# Varying an antibody Fv against methyltransferase type 11

The target is methyltransferase type 11 from Bacteroidota, possibly a single domain of it: MKTVLVFKTSISKKSHIKTVKPFLNNLITKNEYWNFDLEDCDNILRVETQELKADSICKILNNQGFYCEELY

The starting Fv, numbered sequentially along each chain: VH: DVQLQESGPSLVKPSQTLSLTCSVTGDTSGLLLVSWIRKFPGNRLEYMGYVFYDGDTDYNPSLKSRISITRDTSKNQYYLDLNSVTTEDTATYYCANYTLDYWGQGTLVTVSA VL: DIVLTQSPATLSVTPGNSVSLSCRASQSVSFILHWYQQKSHESPRLLIKFAKQLESGIPSRFSGSGSGTDFTLSINSVETEDFGMYFCQQSYSDPDTFGGGTKLEIK

Predicted structure:
């Protein structure tokens, strides 16, 4: 069963999304999804996944120089 | 480790095009985003713009009519062209990665007749 | 453009004392504000990212605080190698902008 992981990020612009997109796409499977909400003040990333861990997602963003903190 | 180094002429005449090269080593995939920043006499820093790995650019609106940032992925080189320069374009020019945590040494460009 | 106003323009300090440098944004940049040090004839060096996250290799006497529009860089027990220029920079909204800098000098 899929769950939705939610993250506060420093992704505040479309260019930031473009930077991380190849790495996020490489991480997820074809039935998993991610999206950024740039209208939200916490710059929310949502990831719909069956088995991915929050740490793996944050490592992707951190490796590209962005802030990432899981929200509960 | 990613390293960046600027090169190009140190003196350019007014009305000419300032052309600089950023050479990148240690890049893993050609997905590096390179930004250009300049520091004027008097310590004011200005973000100039960047080029994406797919060639898309985003420029500071203050420069958009004069600036071109391009790349050659086969050489891991990134280029800054600034057209129609004046003495007010005299500055130290830096290339850096997108998040500005790796900077080149900078190169001083003087615009003078 | 988001204007970052740094104060004071110059700060003279005796080594061993602590200081705070201010950066104020003309509109909210959330927490997406960074601090740089630049010594003479060197490139800028990232100290603090995302308002308060210390960059690897930076001494722990440096710290950052604030959010929204008001940000502070603090240096506890200033050392002689700390003098130079300090800049804040926001990457929240295009174009990225820098503050005008604070010069930290030895009294």
């Amino acid at each position: 069963m899929k769950t939705v992981l939610v993250f506060k990020t420093s992704i505040s612009k479309k260019s930031h999304i473009k930077t991380v997109k190849p790495f996020l796409n490489n991480l997820i499977t074809k039935n998993e999804y991610w999206n950024f909400d740039l209208e939200d003040c916490d710059n929310i990333l949502r990831v719909e996944t069956q088995e991915l861990k929050a740490d793996s997602i944050c490592k992707i963003l951190n490796n590209q120089g962005f802030y990432c903190e899981e929200l509960y | 480790d990613v390293q960046l180094q600027e090169s190009g002429p140190s003196l350019v005449k007014p009305s000419q095009t300032l052309s600089l090269t950023c050479s990148v080593t240690g890049d893993t995939s050609g997905l590096l985003l390179v930004s250009w920043i300049r520091k004027f006499p008097g310590n004011r820093l200005e973000y100039m713009g960047y080029v994406f790995y797919d060639g898309d650019t985003d420029y500071n609106p203050s420069l958009k009519s004069r600036i071109s940032i391009t790349r050659d992925t086969s050489k891991n080189q990134y280029y800054l062209d600034l057209n129609s320069v004046t003495t007010e374009d005299t500055a130290t020019y830096y290339c850096a990665n997108y998040t500005l945590d790796y900077w080149g040494q900078g190169t001083l460009v003087t615009v003078s007749a | 453009d988001i204007v970052l106003t740094q104060s004071p323009a110059t700060l003279s300090v005796t080594p061993g004392n602590s200081v705070s440098l201010s950066c104020r944004a003309s509109q909210s940049v959330s927490f997406i504000l960074h601090w740089y040090q630049q010594k003479s004839h060197e490139s800028p060096r990232l100290l603090i990212k995302f308002a308060k996250q210390l960059e690897s290799g930076i001494p722990s006497r440096f710290s950052g605080s604030g959010s929204g529009t008001d940000f502070t860089l603090s240096i506890n027990s200033v050392e002689t190698e700390d003098f130079g220029m300090y800049f804040c920079q926001q990457s929240y909204s295009d174009p990225d902008t820098f503050g005008g800098g604070t010069k930290l000098e030895i009294k």

All structures and effects described here come from computation, and none from experiment.

## 1. VL F31W/D96G

The starting design is the first incumbent, the best so far. Its VL F31, in CDR-L1, packs against target K8, S10 and Y67, while VL D96, in CDR-L3, forms a salt bridge with target K13. Under F31W/D96G, predicted binding is far worse. No reliable pose emerges, so the larger ring and the missing charge are both suspects.

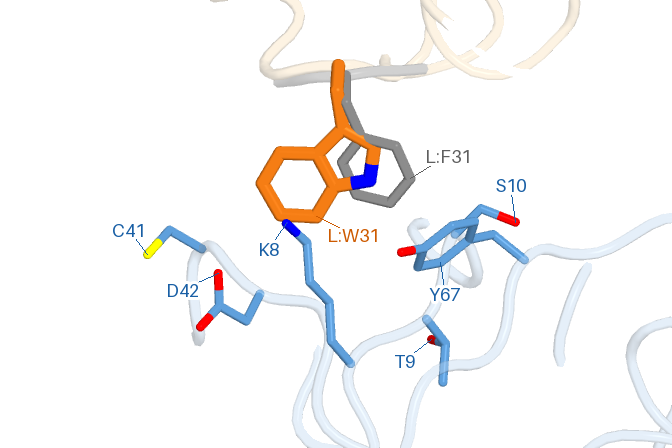
VL F31W laid onto the earlier pose near target K8, S10 and Y67, with the old side chain gray, the new one orange and target residues blue. Here and below, any dashes link polar atoms that lie close in one sampled model; the discussion ignores those that don't recur across predictions.

## 2. VL F31Y/Y92R

VL F31 is swapped along with VL Y92, which rests on target S12 and makes a backbone hydrogen bond to it. The predicted outcome is a large loss of affinity. The model cannot place this variant with confidence. The added hydroxyl may not fit, or arginine may be unwelcome near target K13.

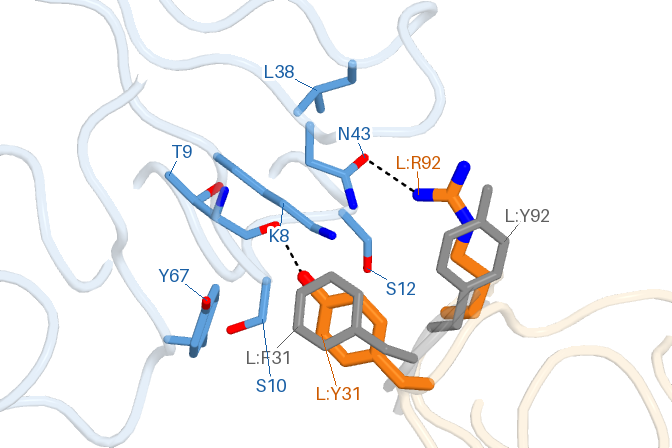
VL F31Y/Y92R near target K8, S10, S12 and Y67.

## 3. VL F31S/F50L

VL F50, in CDR-L2, covers target S10, F66 and Y67, sharing S10 and Y67 with VL F31. This variant is expected to bind far more weakly than the incumbent. Its pose is uncertain, plausibly because one patch loses two aromatic rings at once.

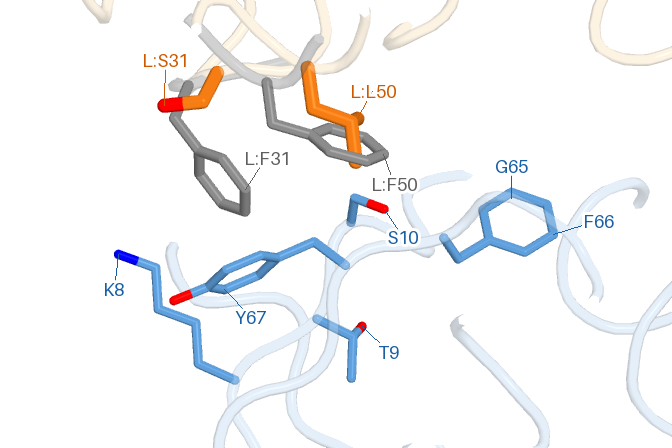
VL F31S/F50L near target S10, F66 and Y67.

## 4. VH L33Y/VL D94Y

VH L33, in CDR-H1, lies against T19 on a target helix, and VL D94 both packs and pairs its charge with target K13. For these two tyrosines, modelled binding is much lower. There is no trustworthy pose to inspect, but crowding at T19 or the lost salt bridge could be responsible.

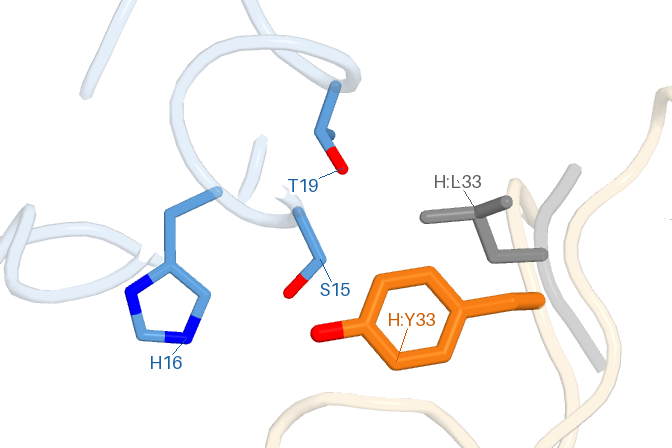
VH L33Y near target S15, H16 and T19.

## 5. VL F50I/D94S

These swaps replace the VL F50 ring on target F66 and Y67 and the VL D94 carboxylate at target K13. Under this pair, predicted binding is far worse. No convincing complex forms in the model. Isoleucine lacks a flat aromatic face and serine lacks a charge, and either could matter.

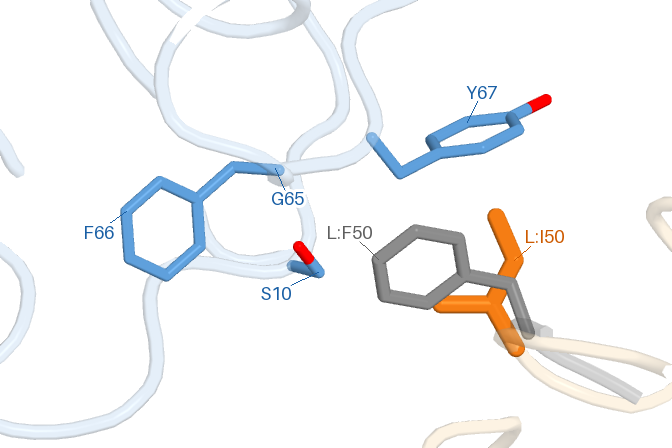
VL F50I laid onto the earlier pose near target S10, F66 and Y67.

## 6. VH L33N/D56E

VH L33 packs on target T19, and VH D56, in CDR-H2, forms a salt bridge with target K18. The predicted outcome is a gain of affinity, and this variant becomes the incumbent.

VH E56 keeps the bridge and also packs against the lysine, probably helped by its extra methylene. VH N33 only grazes T19. Elsewhere, VL S91 gains a backbone hydrogen bond to target H16, while VH Y98 loses its hydrogen bond to H16 and VH T99 leaves target G65. Neither swap can take sole credit.

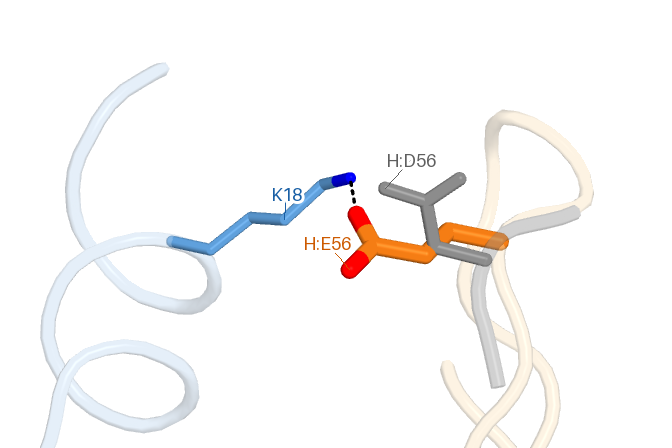
VH D56E beside target K18.

## 7. VH Y53T/Y98T

In the incumbent, VH Y53 leans on target P22. VH Y98, in CDR-H3, hydrogen-bonds to target S15 and packs on S15 and H16. This variant is expected to bind far more weakly.

VH T53 makes no lasting contact, and VH T98 merely brushes target T19. The pose shifts, separating VH L31 from target F23 and VH F52 from T19, and breaking the VL S91 bond to H16. Shortening both side chains may leave the helix too little support.

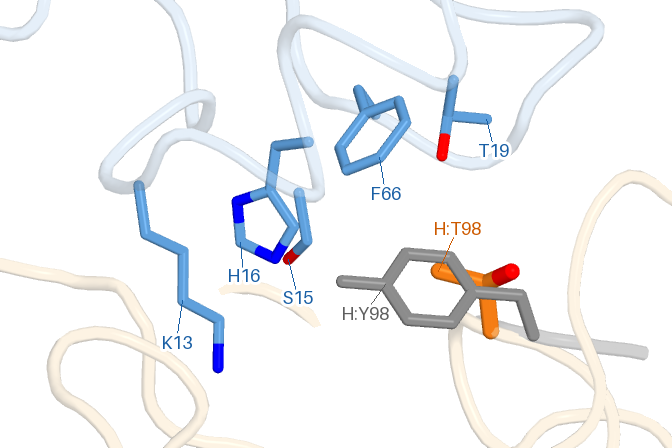
VH Y98T near target S15, H16 and T19.

## 8. VH T99E/L100Q

VH T99 rests against target F66, while VH L100 has no consistent target contact. For this pair, modelled binding is about steady, so the incumbent stays.

VH E99 still packs on F66, and VH Q100 hydrogen-bonds to the target N63 backbone and packs on Q64. Other hydrogen bonds appear, but VH Y98 loses its bond to target S15 and its packing on H16, and VH F52 leaves T19. The gains and losses may cancel.

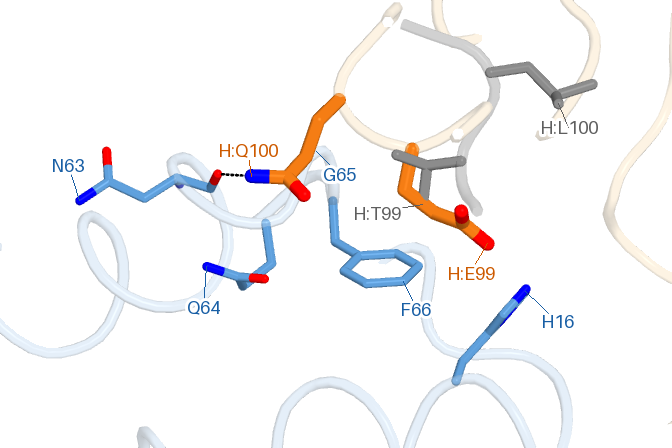
VH T99E/L100Q near target N63, Q64 and F66.

## 9. VH Y98L/L100Q

The swap at the unengaged VH L100 is now paired with one at VH Y98, which touches target S15 and H16. Under Y98L/L100Q, predicted binding is better, making this the new incumbent.

VH L98 has no stable contact, but VH Q100 again engages target N63 and Q64. Hydrogen bonds also form from VH N33 to target T19, VH Y53 to the K18 backbone, and VH T99 to the Q64 backbone. These seem to outweigh losses around S15, H16 and T19. Glutamine's amide suits exposed backbone, although variant 8 shows that it does not guarantee a gain.

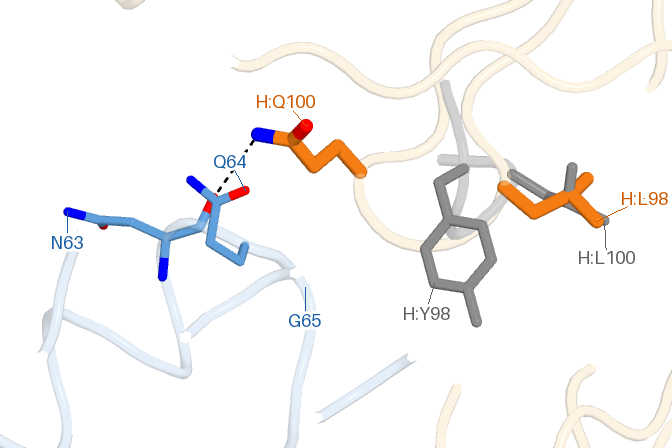
VH Y98L/L100Q near target N63, Q64 and G65, with the old binder laid onto the new pose.

## 10. VH Y53W/VL F31T

VH Y53 now bonds to the target K18 backbone and packs on P22, while VL F31 still spans target K8, S10 and Y67. The predicted outcome is a large loss of affinity.

VH W53 preserves both interactions, whereas VL T31 falls out of contact and VH T99 slips off target G65. The missing phenylalanine is the likelier cause, though no variant changes it alone.

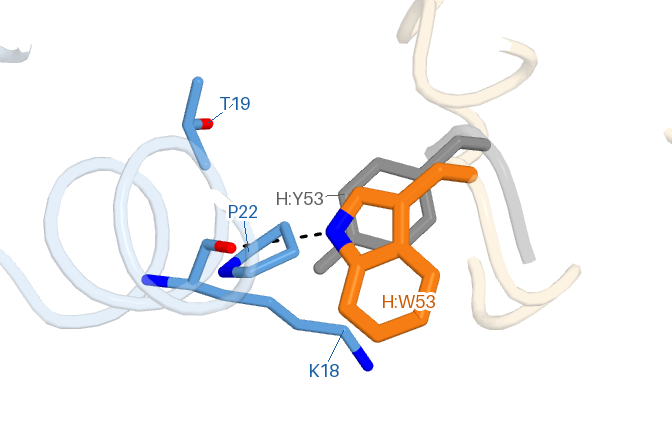
VH Y53W near target K18, T19 and P22.

## 11. VH S29F/VL I32R

VH S29 touches target F23, and VL I32 sits against target S10. This variant is expected to bind far more weakly than the incumbent. Its placement is unreliable. Both replacements are larger, so crowding is plausible, and arginine also brings positive charge to a lysine-rich face.

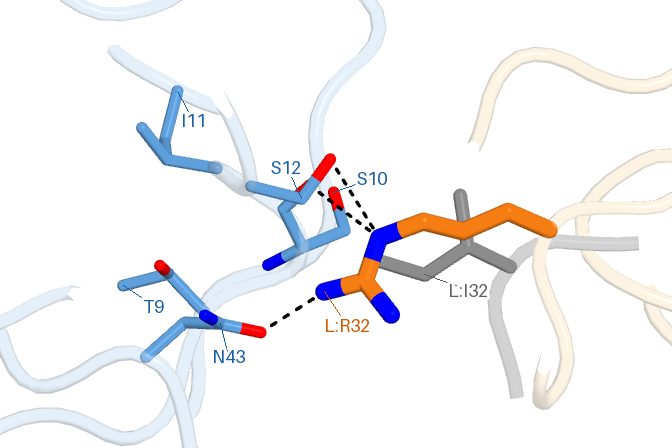
VL I32R near target S10, S12 and N43.

## 12. VH N33G/T57S

VH N33 hydrogen-bonds to target T19, while VH T57 makes no regular contact. For N33G/T57S, modelled binding is lower.

Neither new residue engages the target. VH L31 also loses target P22 and F23, although VH L32 picks up F23. Glycine removes the bonding amide and may loosen CDR-H1, which makes it the stronger suspect.

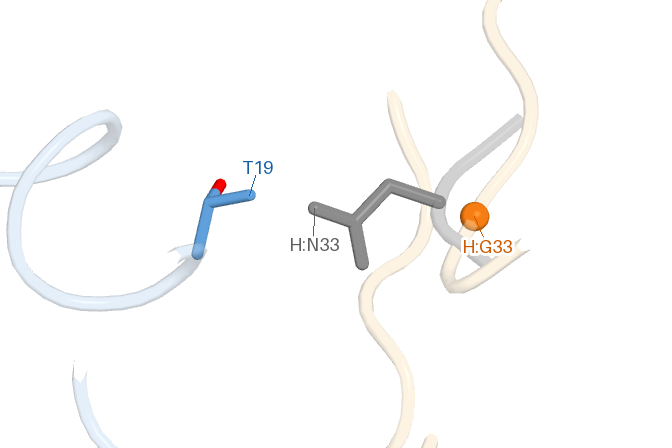
VH N33G beside target T19.

## 13. VH F52E/VL Q53M

VH F52 packs against target S15 and K18, and VL Q53 against target Y67. Under these swaps, predicted binding is worse.

VL M53 keeps its contact. VH E52 packs and forms a salt bridge with K18 but gives up S15, and VH T99 loses target G65. With VH D54 and E56 already serving K18, another acid may be worth less than the ring.

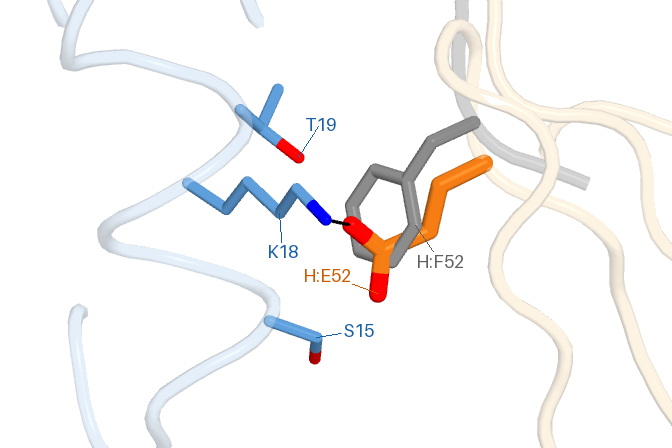
VH F52E near target S15, K18 and T19.

## 14. VL I32L/D96V

VL I32 packs on target S10, and VL D96 pairs with target K13. The predicted outcome is a loss of affinity.

VL L32 still reaches S10, but VL V96 is out of contact and VL Y92 stops packing on target S12. Losing an acid near K13 may hurt, as may leucine's different branching.

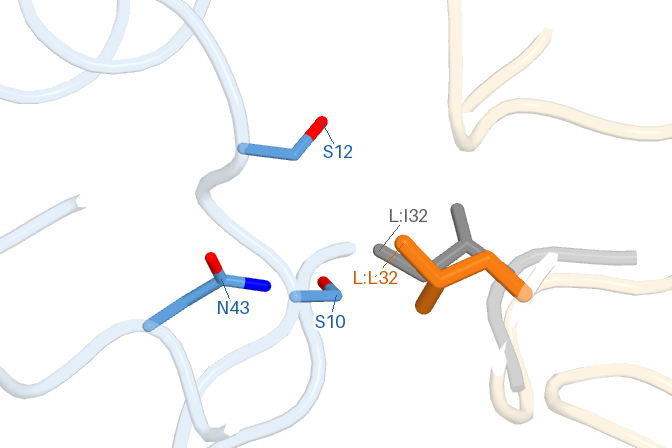
VL I32L near target S10, S12 and N43.

## 15. VL F31S/Y92F

These swaps remove the VL F31 ring from target K8, S10 and Y67, and the hydroxyl from VL Y92 beside target S12. This variant is expected to bind far more weakly. The model settles on no dependable pose. Phenylalanine could in principle keep the backbone bond at VL 92, which casts more suspicion on F31S without clearing Y92F.

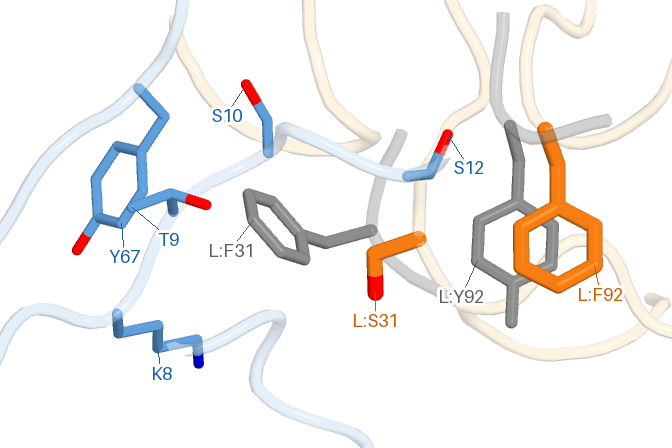
VL F31S/Y92F near target K8, S10, S12 and Y67.

## 16. VH Y50T/VL S91G

VH Y50 hydrogen-bonds to target S15, and VL S91 only skims target S12, K13 and H16. For this pair, modelled binding is much higher, and the variant takes over as incumbent.

VH T50 has no persistent contact, and VL G91 skims the same residues as before. The contacts do not explain the gain. Smaller side chains might let neighbouring loops settle, but that is conjecture.

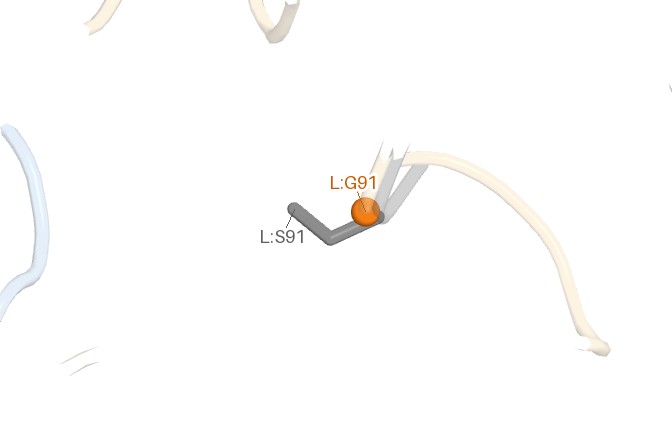
VL S91G, with no target residue close enough to be drawn.

## 17. VH Y53K/VL Y92F

VH Y53 packs on target K18 and P22 and bonds to the K18 backbone, while VL Y92 holds target S12. Under these swaps, predicted binding is far worse. No credible pose is found. A lysine facing K18 could be repelled, but Y92F, shared with variant 15, may also contribute.

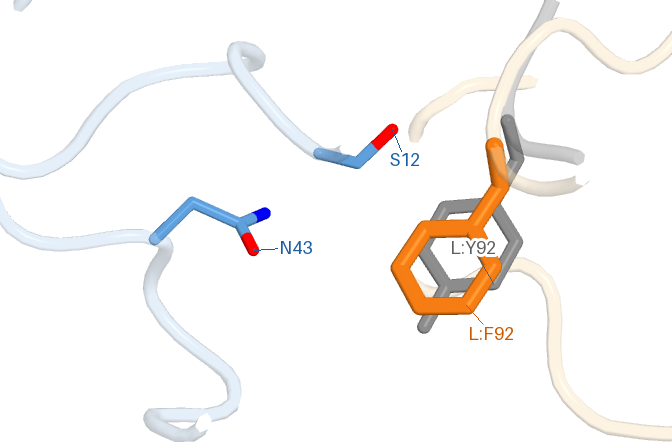
VL Y92F near target S12 and N43.

## 18. VL I32V/D96E

VL I32 contacts target S10, and VL D96 forms its salt bridge with target K13. The predicted outcome is essentially no change in affinity, and the incumbent stays.

VL V32 keeps the packing, while VL E96 is left at the fringe of K13. That bridge therefore seems dispensable here. Compared with variant 14, keeping a nearby negative charge or a beta-branched residue at VL 32 may be what helps.

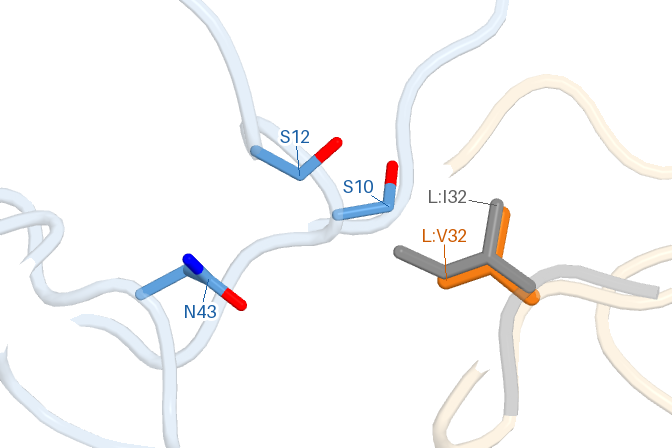
VL I32V near target S10, S12 and N43.

## The final design

The best design is variant 16, which carries VH L33N/Y50T/D56E/Y98L/L100Q and VL S91G: VH: DVQLQESGPSLVKPSQTLSLTCSVTGDTSGLLNVSWIRKFPGNRLEYMGTVFYDGETDYNPSLKSRISITRDTSKNQYYLDLNSVTTEDTATYYCANLTQDYWGQGTLVTVSA VL: DIVLTQSPATLSVTPGNSVSLSCRASQSVSFILHWYQQKSHESPRLLIKFAKQLESGIPSRFSGSGSGTDFTLSINSVETEDFGMYFCQQGYSDPDTFGGGTKLEIK

It is predicted to bind far better than the starting Fv, with a confidently modelled interface.

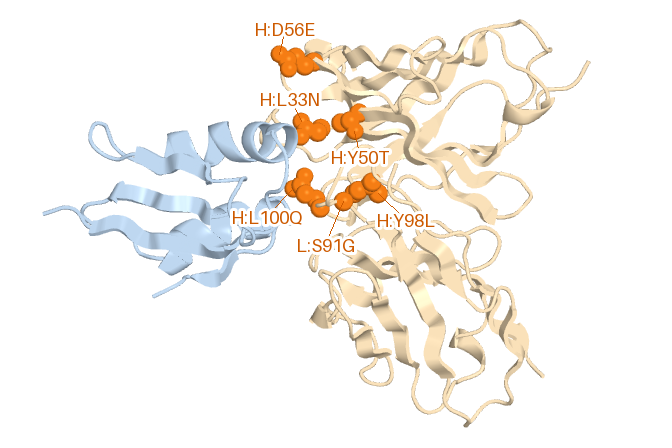
The whole final complex, with the target pale blue, the binder pale orange and side chains that differ from the start as orange spheres.

## What this target wants from a binder

Swaps come in pairs throughout, so preferences at single positions are inferences.

On the VL side, the predictions favor phenylalanines at 31 and 50 over the target patch formed by K8, S10, F66 and Y67. Every variant replacing either fares far worse, even with another aromatic at 31. They also favor isoleucine or valine at VL 32 against target S10, tyrosine at VL 92 against S12, and acids at VL 94 and 96 near K13.

Along the target helix, they favor rings at VH 52 and 53 against S15, K18 and P22, with VH D54 and E56 pairing with K18. VH N33 supplies an amide for target T19, and VH S29 and L31 cover F23. Near target N63 and Q64, VH T99 and Q100 offer hydrogen bonds to the backbone.

Some contacts appear expendable: the best design has smaller residues in place of VH Y50 and Y98, and glycine at VL 91. The predictions argue against stripping the other interface rings, adding positive charge near the target's lysines, or putting bulky residues at VH 29, VH 33 or VL 32.